# Nanobody replacements against ribosomal RNA small subunit methyltransferase G

The target was ribosomal RNA small subunit methyltransferase G from Desulfobulbaceae.

Target sequence: MCDRQLLSRGLQTLAIPLEESRLDNILTYCRELQKWNTKINLIARNTPADEVIDKHFLDSLTLLPIIVQYGGKTPTLLDVGTGAGFPGLVLAAVVPELQVTLVEPREKRVVFLRHIVRTLGLENVRIIVSRLEQAGLESERFTFITSRAVAGINRFLPMVENLATWDTRVIVMRSAQGEEQDDIELADSGWQLVEDLCFTLPQSGAARLLSVLRRV

Starting nanobody, numbered sequentially along the chain: QVQLVESGGGSVQPGGSLRLSCVVSGYDSSPYFMGWFRQVPGKGLEWVSGIFVASGITYYADSVKGRFTISQDNAKNTVYLQMNSLKPEDTAMYYCAALLKYSGGRPVSSYWGKGTQVTVSS

The predicted pose of the binder on its target:
């Protein structure tokens, strides 16, 4: 079901280097997700395992090059509205030095997140059960801030601007089809687009755009 | 058209050395990341080494640490893999890979070369 060769070939296609020992963590996570999704709505119901690997795990792992490039020695990442842990818990599972804060208001999803943390023995994860504005993070700063679940850049950037320093990179995960307009309106916003990476997910063919932004 | 071209493969005795090169052409900027993967007979593809071009940060698989060195020549969009103390288990097809920053004329960031064979045997 959650196939090691499918995961490995997917990472190869995307040119993402990941140590072989870290694939076991992803496969365990994938199997537990499939198991729990039969009882709670973590992802779309009845999603095949190859689609789960492609659209959720490989999709999340496309952030690895950015984390490595800009993380430094003690990187921190905030994942806003992490859901079933995408991308933040996936990254925590394969980057032990990355200190990950997951913000998720839905308690059933949080129960699953805690189960993954225990099952994989992760020591680099904090879970906050709330909406972001009630998470008590006002005095904290992060190396990276990301979200997969937000409606668009125009809504996400104001939500996180007080958590970002000049050194923070905000990573917006987007589909490359159909949602182009938010990038164009960064003039006078206090933010600049630093770079984009675009990946075609190997199984689905879905185009994913990672937009990296910084405060001006 | 973006192309990655590997060179420097060949046959050597155990304990020998080879230097692989990979050149990116058809891209008018610096790559984001360049690296080496290999396919060992009887095993799947595995990563070997990589370098993030702007930061100079390098990575190595545990199996090659201390024996292999990745380096770059940014003026030529080229990376090198110096492989020393080669062992029979290093026998593989070695592939260069690159992550290029997204451009409107290139729909994806991930690019691969055709590979160069390395054979280590008596």
């Amino acid at each position: 079901m959650c196939d090691r060769q499918l995961l490995s070939r997917g990472l190869q296609t995307l040119a993402i280097p990941l140590e072989e020992s870290r694939l076991d963590n992803i496969l365990t996570y994938c199997r537990e997700l499939q198991k729990w999704n039969t009882k709670i709505n973590l992802i779309a119901r009845n999603t095949p395992a190859d689609e789960v690997i492609d659209k959720h795990f490989l999709d999340s792992l496309t952030l690895l090059p950015i984390i490595v490039q800009y993380g430094g020695k003690t990187p921190t990442l905030l994942d806003v509205g992490t859901g079933a842990g995408f991308p933040g818990l996936v990254l925590a599972a394969v980057v032990p030095e990355l200190q990950v804060t997951l913000v998720e208001p839905r308690e059933k999803r949080v129960v699953f997140l805690r189960h993954i943390v225990r099952t994989l023995g992760l020591e680099n994860v904090r879970i906050i059960v709330s909406r972001l504005e009630q998470a008590g993070l006002e005095s904290e700063r992060f190396t990276f801030i990301t979200s997969r679940a937000v409606a668009g850049i125009n809504r996400f950037l104001p939500m996180v601007e007080n958590l970002a320093t000049w050194d923070t990179r905000v990573i917006v995960m987007r589909s490359a089809q159909g949602e182009e307009q938010d990038d164009i309106e960064l003039a006078d916003s206090g933010w600049q687009l630093v770079e984009d990476l675009c990946f075609t997910l190997p199984q689905s063919g879905a185009a994913r755009l990672l937009s990296v932004l910084r405060r001006v | 058209q973006v192309q990655l071209v590997e060179s420097g493969g060949g046959s050597v005795q155990p304990g020998g050395s080879l230097r692989l090169s990979c050149v990116v052409s058809g891209y008018d900027s610096s790559p984001y990341f360049m690296g080496w993967f290999r396919q060992v007979p009887g095993k799947g593809l595995e990563w070997v080494s990589g370098i993030f071009v702007a930061s100079g940060i390098t990575y190595y698989a545990d199996s090659v640490k201390g024996r292999f060195t990745i380096s770059q020549d940014n003026a030529k969009n080229t990376v090198y893999l110096q492989m020393n103390s080669l062992k029979p288990e290093d026998t593989a097809m070695y592939y260069c890979a690159a992550l290029l920053k997204y451009s409107g004329g290139r729909p994806v960031s991930s690019y691969w070369g055709k590979g160069t064979q390395v054979t280590v045997s008596s």

All structures were computed, and each rise, fall or lack of change in affinity was predicted rather than measured.

## F52L

The first candidate carried F52L in CDR2, and its predicted affinity was far lower than the starting design's. The phenylalanine had rested against target P65, V68 and Q69, whereas the leucine version could not be placed reliably on the target. Leucine is also hydrophobic, so the ring's size or flatness may have mattered.

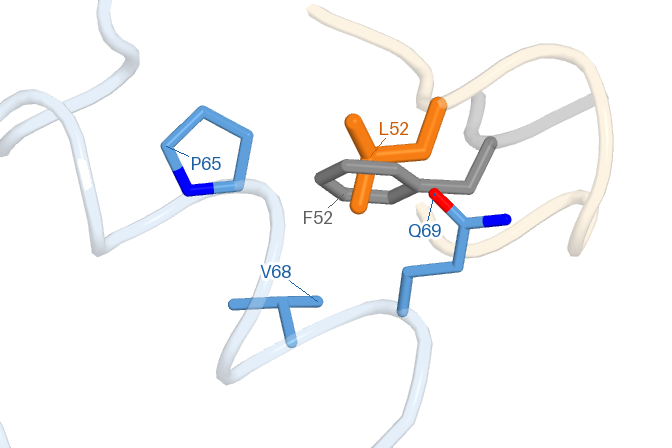
F52L is shown near target P65, V68 and Q69, with the old side chain gray, the new one orange and target residues blue. Only one of the repeated predictions is pictured each time, with dashes for its possible hydrogen bonds; a bond that most other predictions lack is treated as absent in the text.

## Y32R

Y32R, in CDR1, also lowered predicted affinity sharply, leaving the starting design as the running best. The tyrosine had touched target P65, Q69, E195 and L197 and hydrogen-bonded to E195. Although arginine could in principle pair with that glutamate, no dependable binding arrangement emerged. A long, charged chain probably substituted poorly for a ring on this partly nonpolar surface.

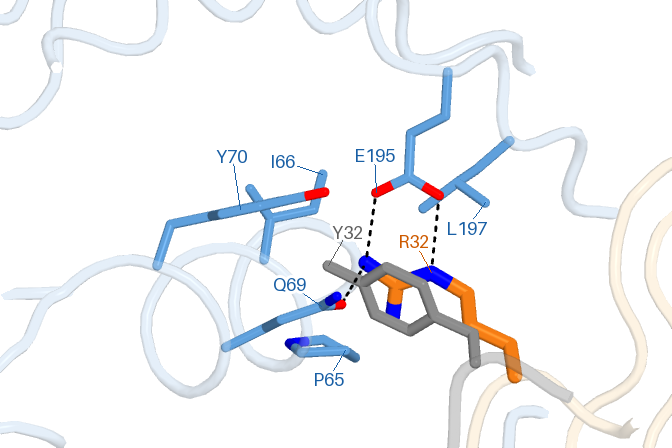
Y32R is shown with target P65, Q69, E195 and L197 among its neighbours.

## S110T

Predicted affinity was higher with S110T in CDR3, and this candidate became the running best. Like serine, threonine lay against target L14 and hydrogen-bonded to its backbone. Elsewhere, binder I57 gained contact with target V68. The added methyl may have steadied the loop, but the unchanged local contacts did not explain the gain.

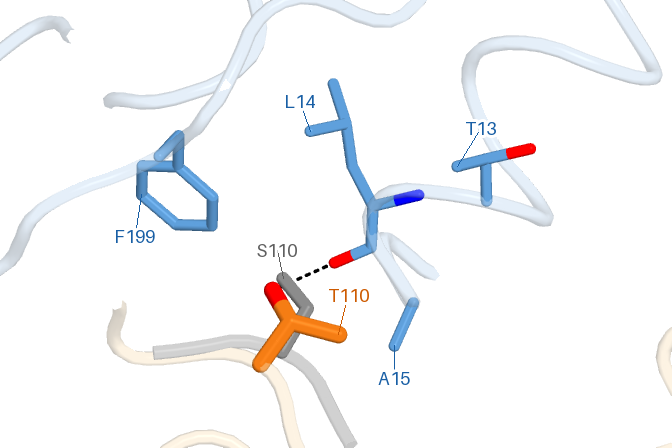
S110T appears beside target T13, L14, A15 and F199.

## S109T

The same replacement next door in CDR3, S109T, gave much lower predicted affinity and was dropped. Serine had touched target L197 and paired backbone to backbone with C198. Threonine still touched and hydrogen-bonded to C198, but the backbone pairing and the L197 contact disappeared, as did some contacts made by binder Y32, I57 and K101. Its branch may have prevented a close approach to the target strand.

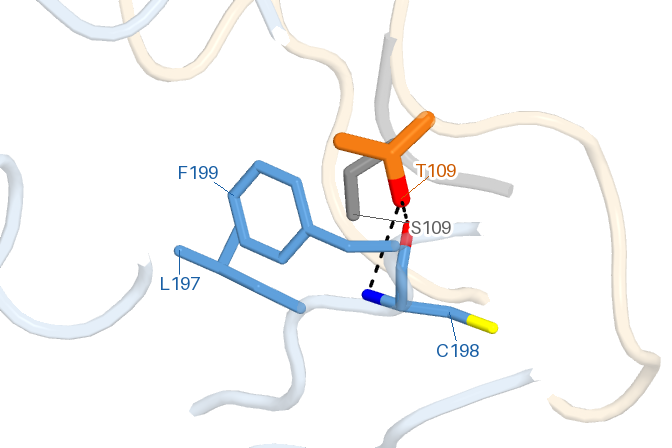
S109T is drawn alongside target L197, C198 and F199.

## F52Y

Adding F52Y in CDR2 raised predicted affinity, so it joined S110T in the running best. In the S110T design, phenylalanine had met target P17, P65 and V68; tyrosine met P65, V68 and Q69. It preserved the aromatic ring while adding a polar tip that may have suited the glutamine's surroundings, although no hydrogen bond from that tip was seen.

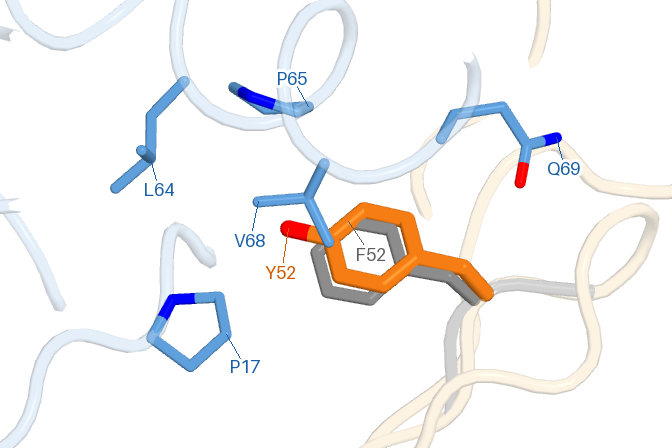
F52Y is shown among target P17, L64, P65, V68 and Q69.

## F33I

The CDR1 replacement F33I lowered predicted affinity and was not kept. Phenylalanine had leaned on target P17, while isoleucine touched P65 instead. Binder S55 also lost its backbone hydrogen bond to target Q69, and binder I57 lost contact with V68. Aromatic faces often sit well against proline, which may be what isoleucine could not reproduce.

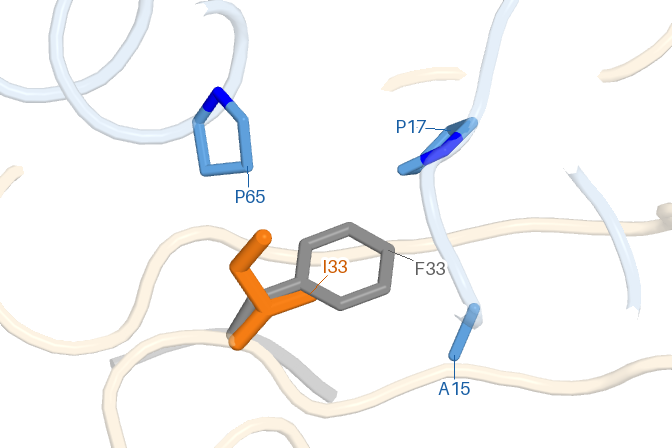
F33I appears with target A15, P17 and P65.

## Y32H

With Y32H in CDR1, predicted affinity was higher, and the running best now held S110T, F52Y and Y32H. Just before this replacement, tyrosine had hydrogen-bonded to the backbones of target P65 and I66. Histidine kept the P65 bond, added a bond to E195 and reached Q69 through its own backbone. It stayed against target P65, Q69, E195 and L197 but released I66 and Y70.

Elsewhere, binder W112 gained a hydrogen bond to the backbone of target T13, while binder K101 lost its salt bridge with E195. A compact ring able to donate and accept hydrogen bonds plausibly fitted this mixed surface better than tyrosine or arginine.

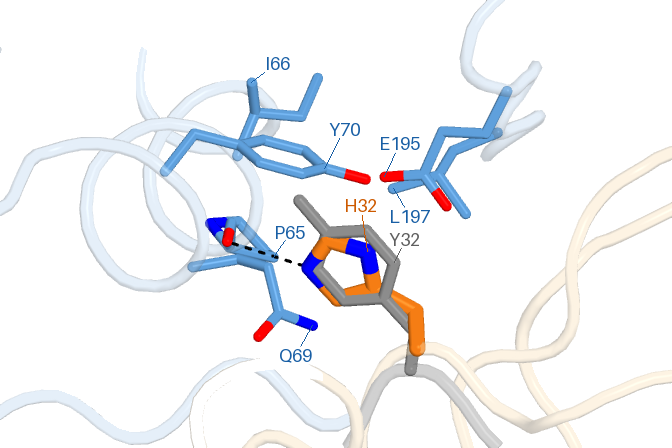
Y32H is drawn with target P65, I66, Q69, Y70, E195 and L197.

## R106S

R106S in CDR3 left predicted affinity about the same and was not carried forward. Neither side chain engaged the target consistently, which probably explained the tolerance. Binder S103 picked up contacts with target E195 and D196, including a hydrogen bond to the D196 backbone, without evident benefit.

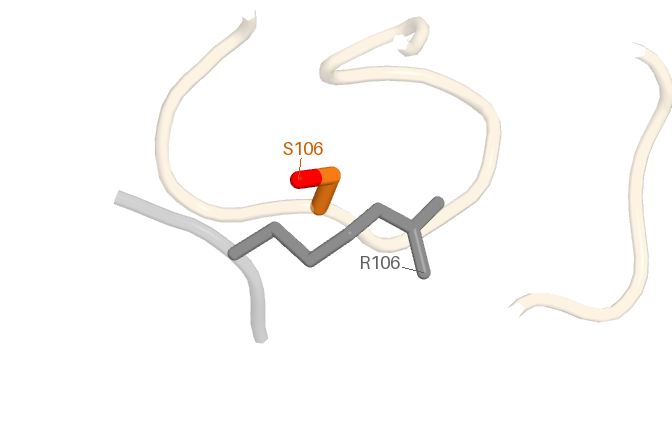
R106S is shown with no target residue close enough to be drawn.

## F33I alongside Y32H

Repeated on the running best that now contained H32, F33I made predicted affinity far lower. Where phenylalanine had touched target P17, isoleucine reached I16, P17 and P65, and the nanobody shifted on the target. Binder W47 and Y52 found new contacts, but H32 lost its backbone bond to target Q69, and framework L45 let go of target Q12. Both attempts suggested that the ring at position 33 helped seat the wider interface.

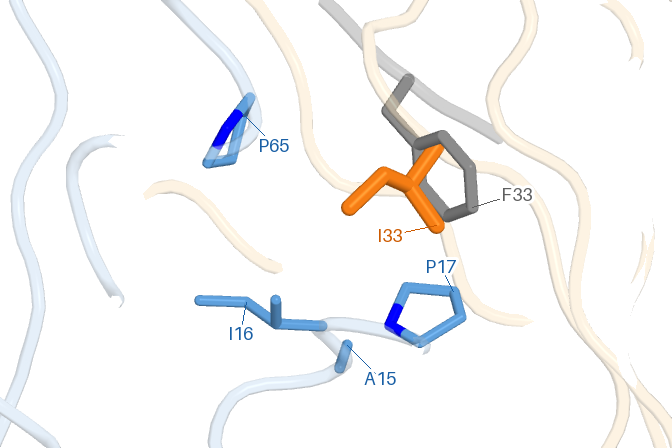
F33I is shown beside target A15, I16, P17 and P65.

## A54R

The candidate with A54R in CDR2 had essentially unchanged predicted affinity, so alanine stayed. Arginine retained alanine's backbone hydrogen bond to target Q69 and added contact with Q69 and Y70, but it brought a positive charge near target R169. That repulsion, or contacts lost by binder H32 and W112, may have offset the extra packing.

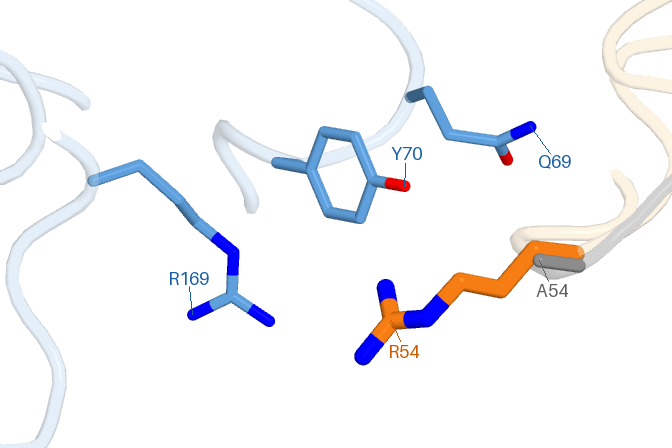
A54R appears near target Q69, Y70 and R169.

## A97I

Predicted affinity also held roughly level with A97I at the base of CDR3, and the running best was retained. Both alanine and isoleucine only grazed target A15, so the added bulk apparently found little to fill. Binder W47 and S55 gained contacts while F37, L45 and Y59 lost some, with no clear net effect.

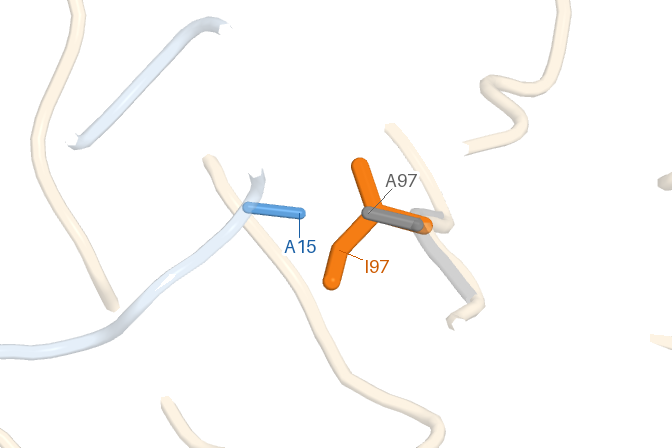
A97I is drawn with target A15.

## Y52W

Enlarging the CDR2 ring through Y52W produced far lower predicted affinity, and tyrosine was kept. Tryptophan still met target P65 and V68 but exchanged the Q69 contact for P17. Binder H32 lost its bond to the P65 backbone and its own backbone bond to Q69, despite forming a different bond to Q69. The double ring may have been too bulky to preserve that neighbouring arrangement.

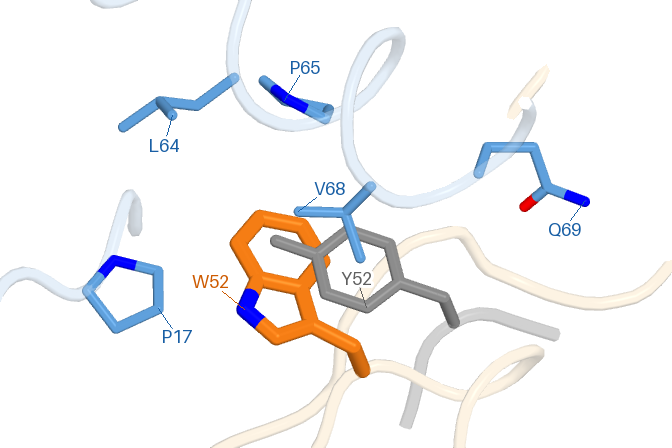
Y52W is shown amid target P17, L64, P65, V68 and Q69.

## L99Y

L99Y in CDR3 was set aside because predicted affinity was lower. Tyrosine preserved leucine's contacts with target P65 and F199, touched A15 and hydrogen-bonded to the backbones of L14, A15 and I16. However, binder T110 lost its hold on target L14, and binder W112 lost its bond to T13. The new hydrogen bonds apparently did not repay the interactions they displaced.

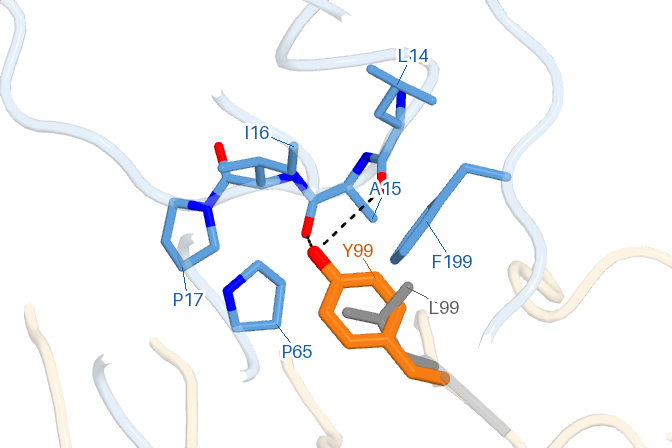
L99Y appears with target L14, A15, I16, P17, P65 and F199.

## Y52L

Predicted affinity fell far below that of the running best with Y52L in CDR2. Leucine remained against target V68 and Q69 but missed P65, and binder H32 and S55 both lost backbone hydrogen bonds to Q69. Together with F52L, this suggested that a flat ring spanned the patch and supported its neighbours better than a branched chain.

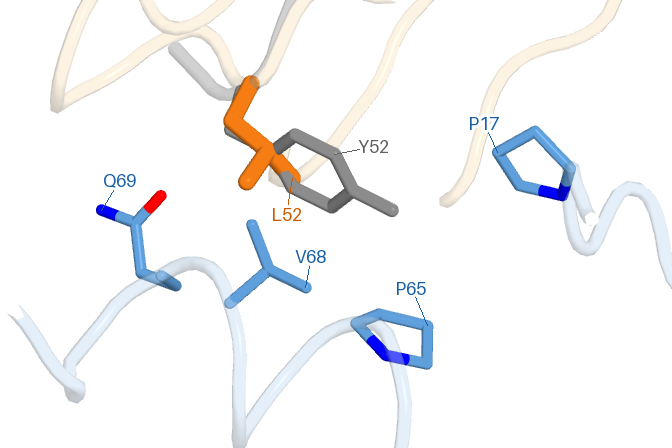
Y52L is drawn beside target P17, P65, V68 and Q69.

## Y52K

Y52K, at the same CDR2 position, likewise gave much lower predicted affinity and was discarded. Tyrosine had covered target P65, V68 and Q69, but the lysine complex was too uncertain for its contacts to be read. A flexible, charged side chain was probably a poor partner for the nonpolar proline and valine.

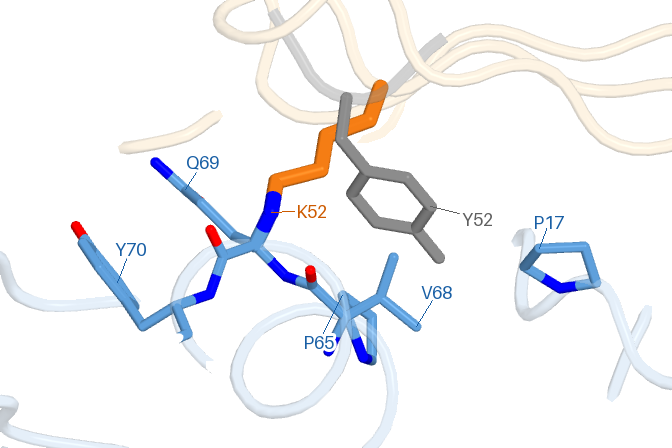
Y52K is shown near target P17, P65, V68, Q69 and Y70.

## Y32H, F52Y and S110T together

The best design overall combined Y32H, F52Y and S110T. Its predicted affinity was far higher than the starting nanobody's, and its interface was modelled with confidence.

Final sequence: QVQLVESGGGSVQPGGSLRLSCVVSGYDSSPHFMGWFRQVPGKGLEWVSGIYVASGITYYADSVKGRFTISQDNAKNTVYLQMNSLKPEDTAMYYCAALLKYSGGRPVSTYWGKGTQVTVSS

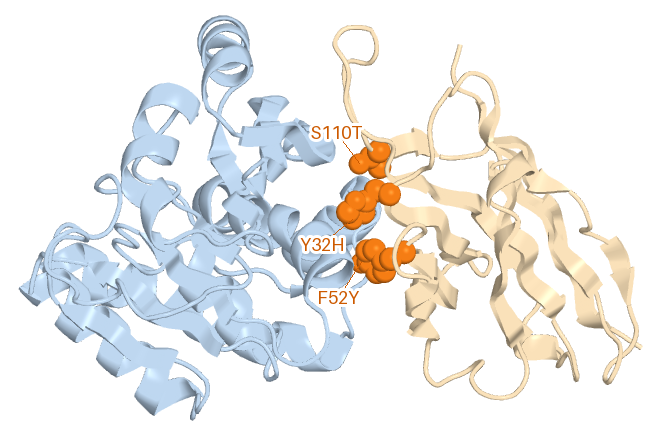
The whole final complex is shown with the target pale blue, the binder pale orange and the side chains of Y32H, F52Y and S110T as orange spheres.

Around target P65, V68 and Q69, the predictions favored rings of particular sizes. Binder position 52 did best with tyrosine, followed by phenylalanine, and position 32 with a compact, hydrogen-bonding histidine that also reached target E195. Phenylalanine at binder position 33 was preferred against target P17. Backbone hydrogen bonds from binder H32, A54 and S55 to target Q69 completed this region.

In CDR3, the predictions favored a small, unbranched serine at 109 for backbone pairing with target C198, threonine at 110 against target L14, and nonpolar leucine at 99 against target P65 and F199. Binder Y102 paired with the backbone of target D196, and framework F37, L45, W47 and W112 lined the target stretch from Q12 to P17, though none of these was varied.

The predictions argued against leucine, lysine or tryptophan at binder position 52, arginine at 32, isoleucine at 33, tyrosine at 99 and threonine at 109. The replacements at 54, 97 and 106 were tolerated without gain. Added contacts alone were a poor guide to predicted affinity, particularly when they came at the expense of neighbouring hydrogen bonds.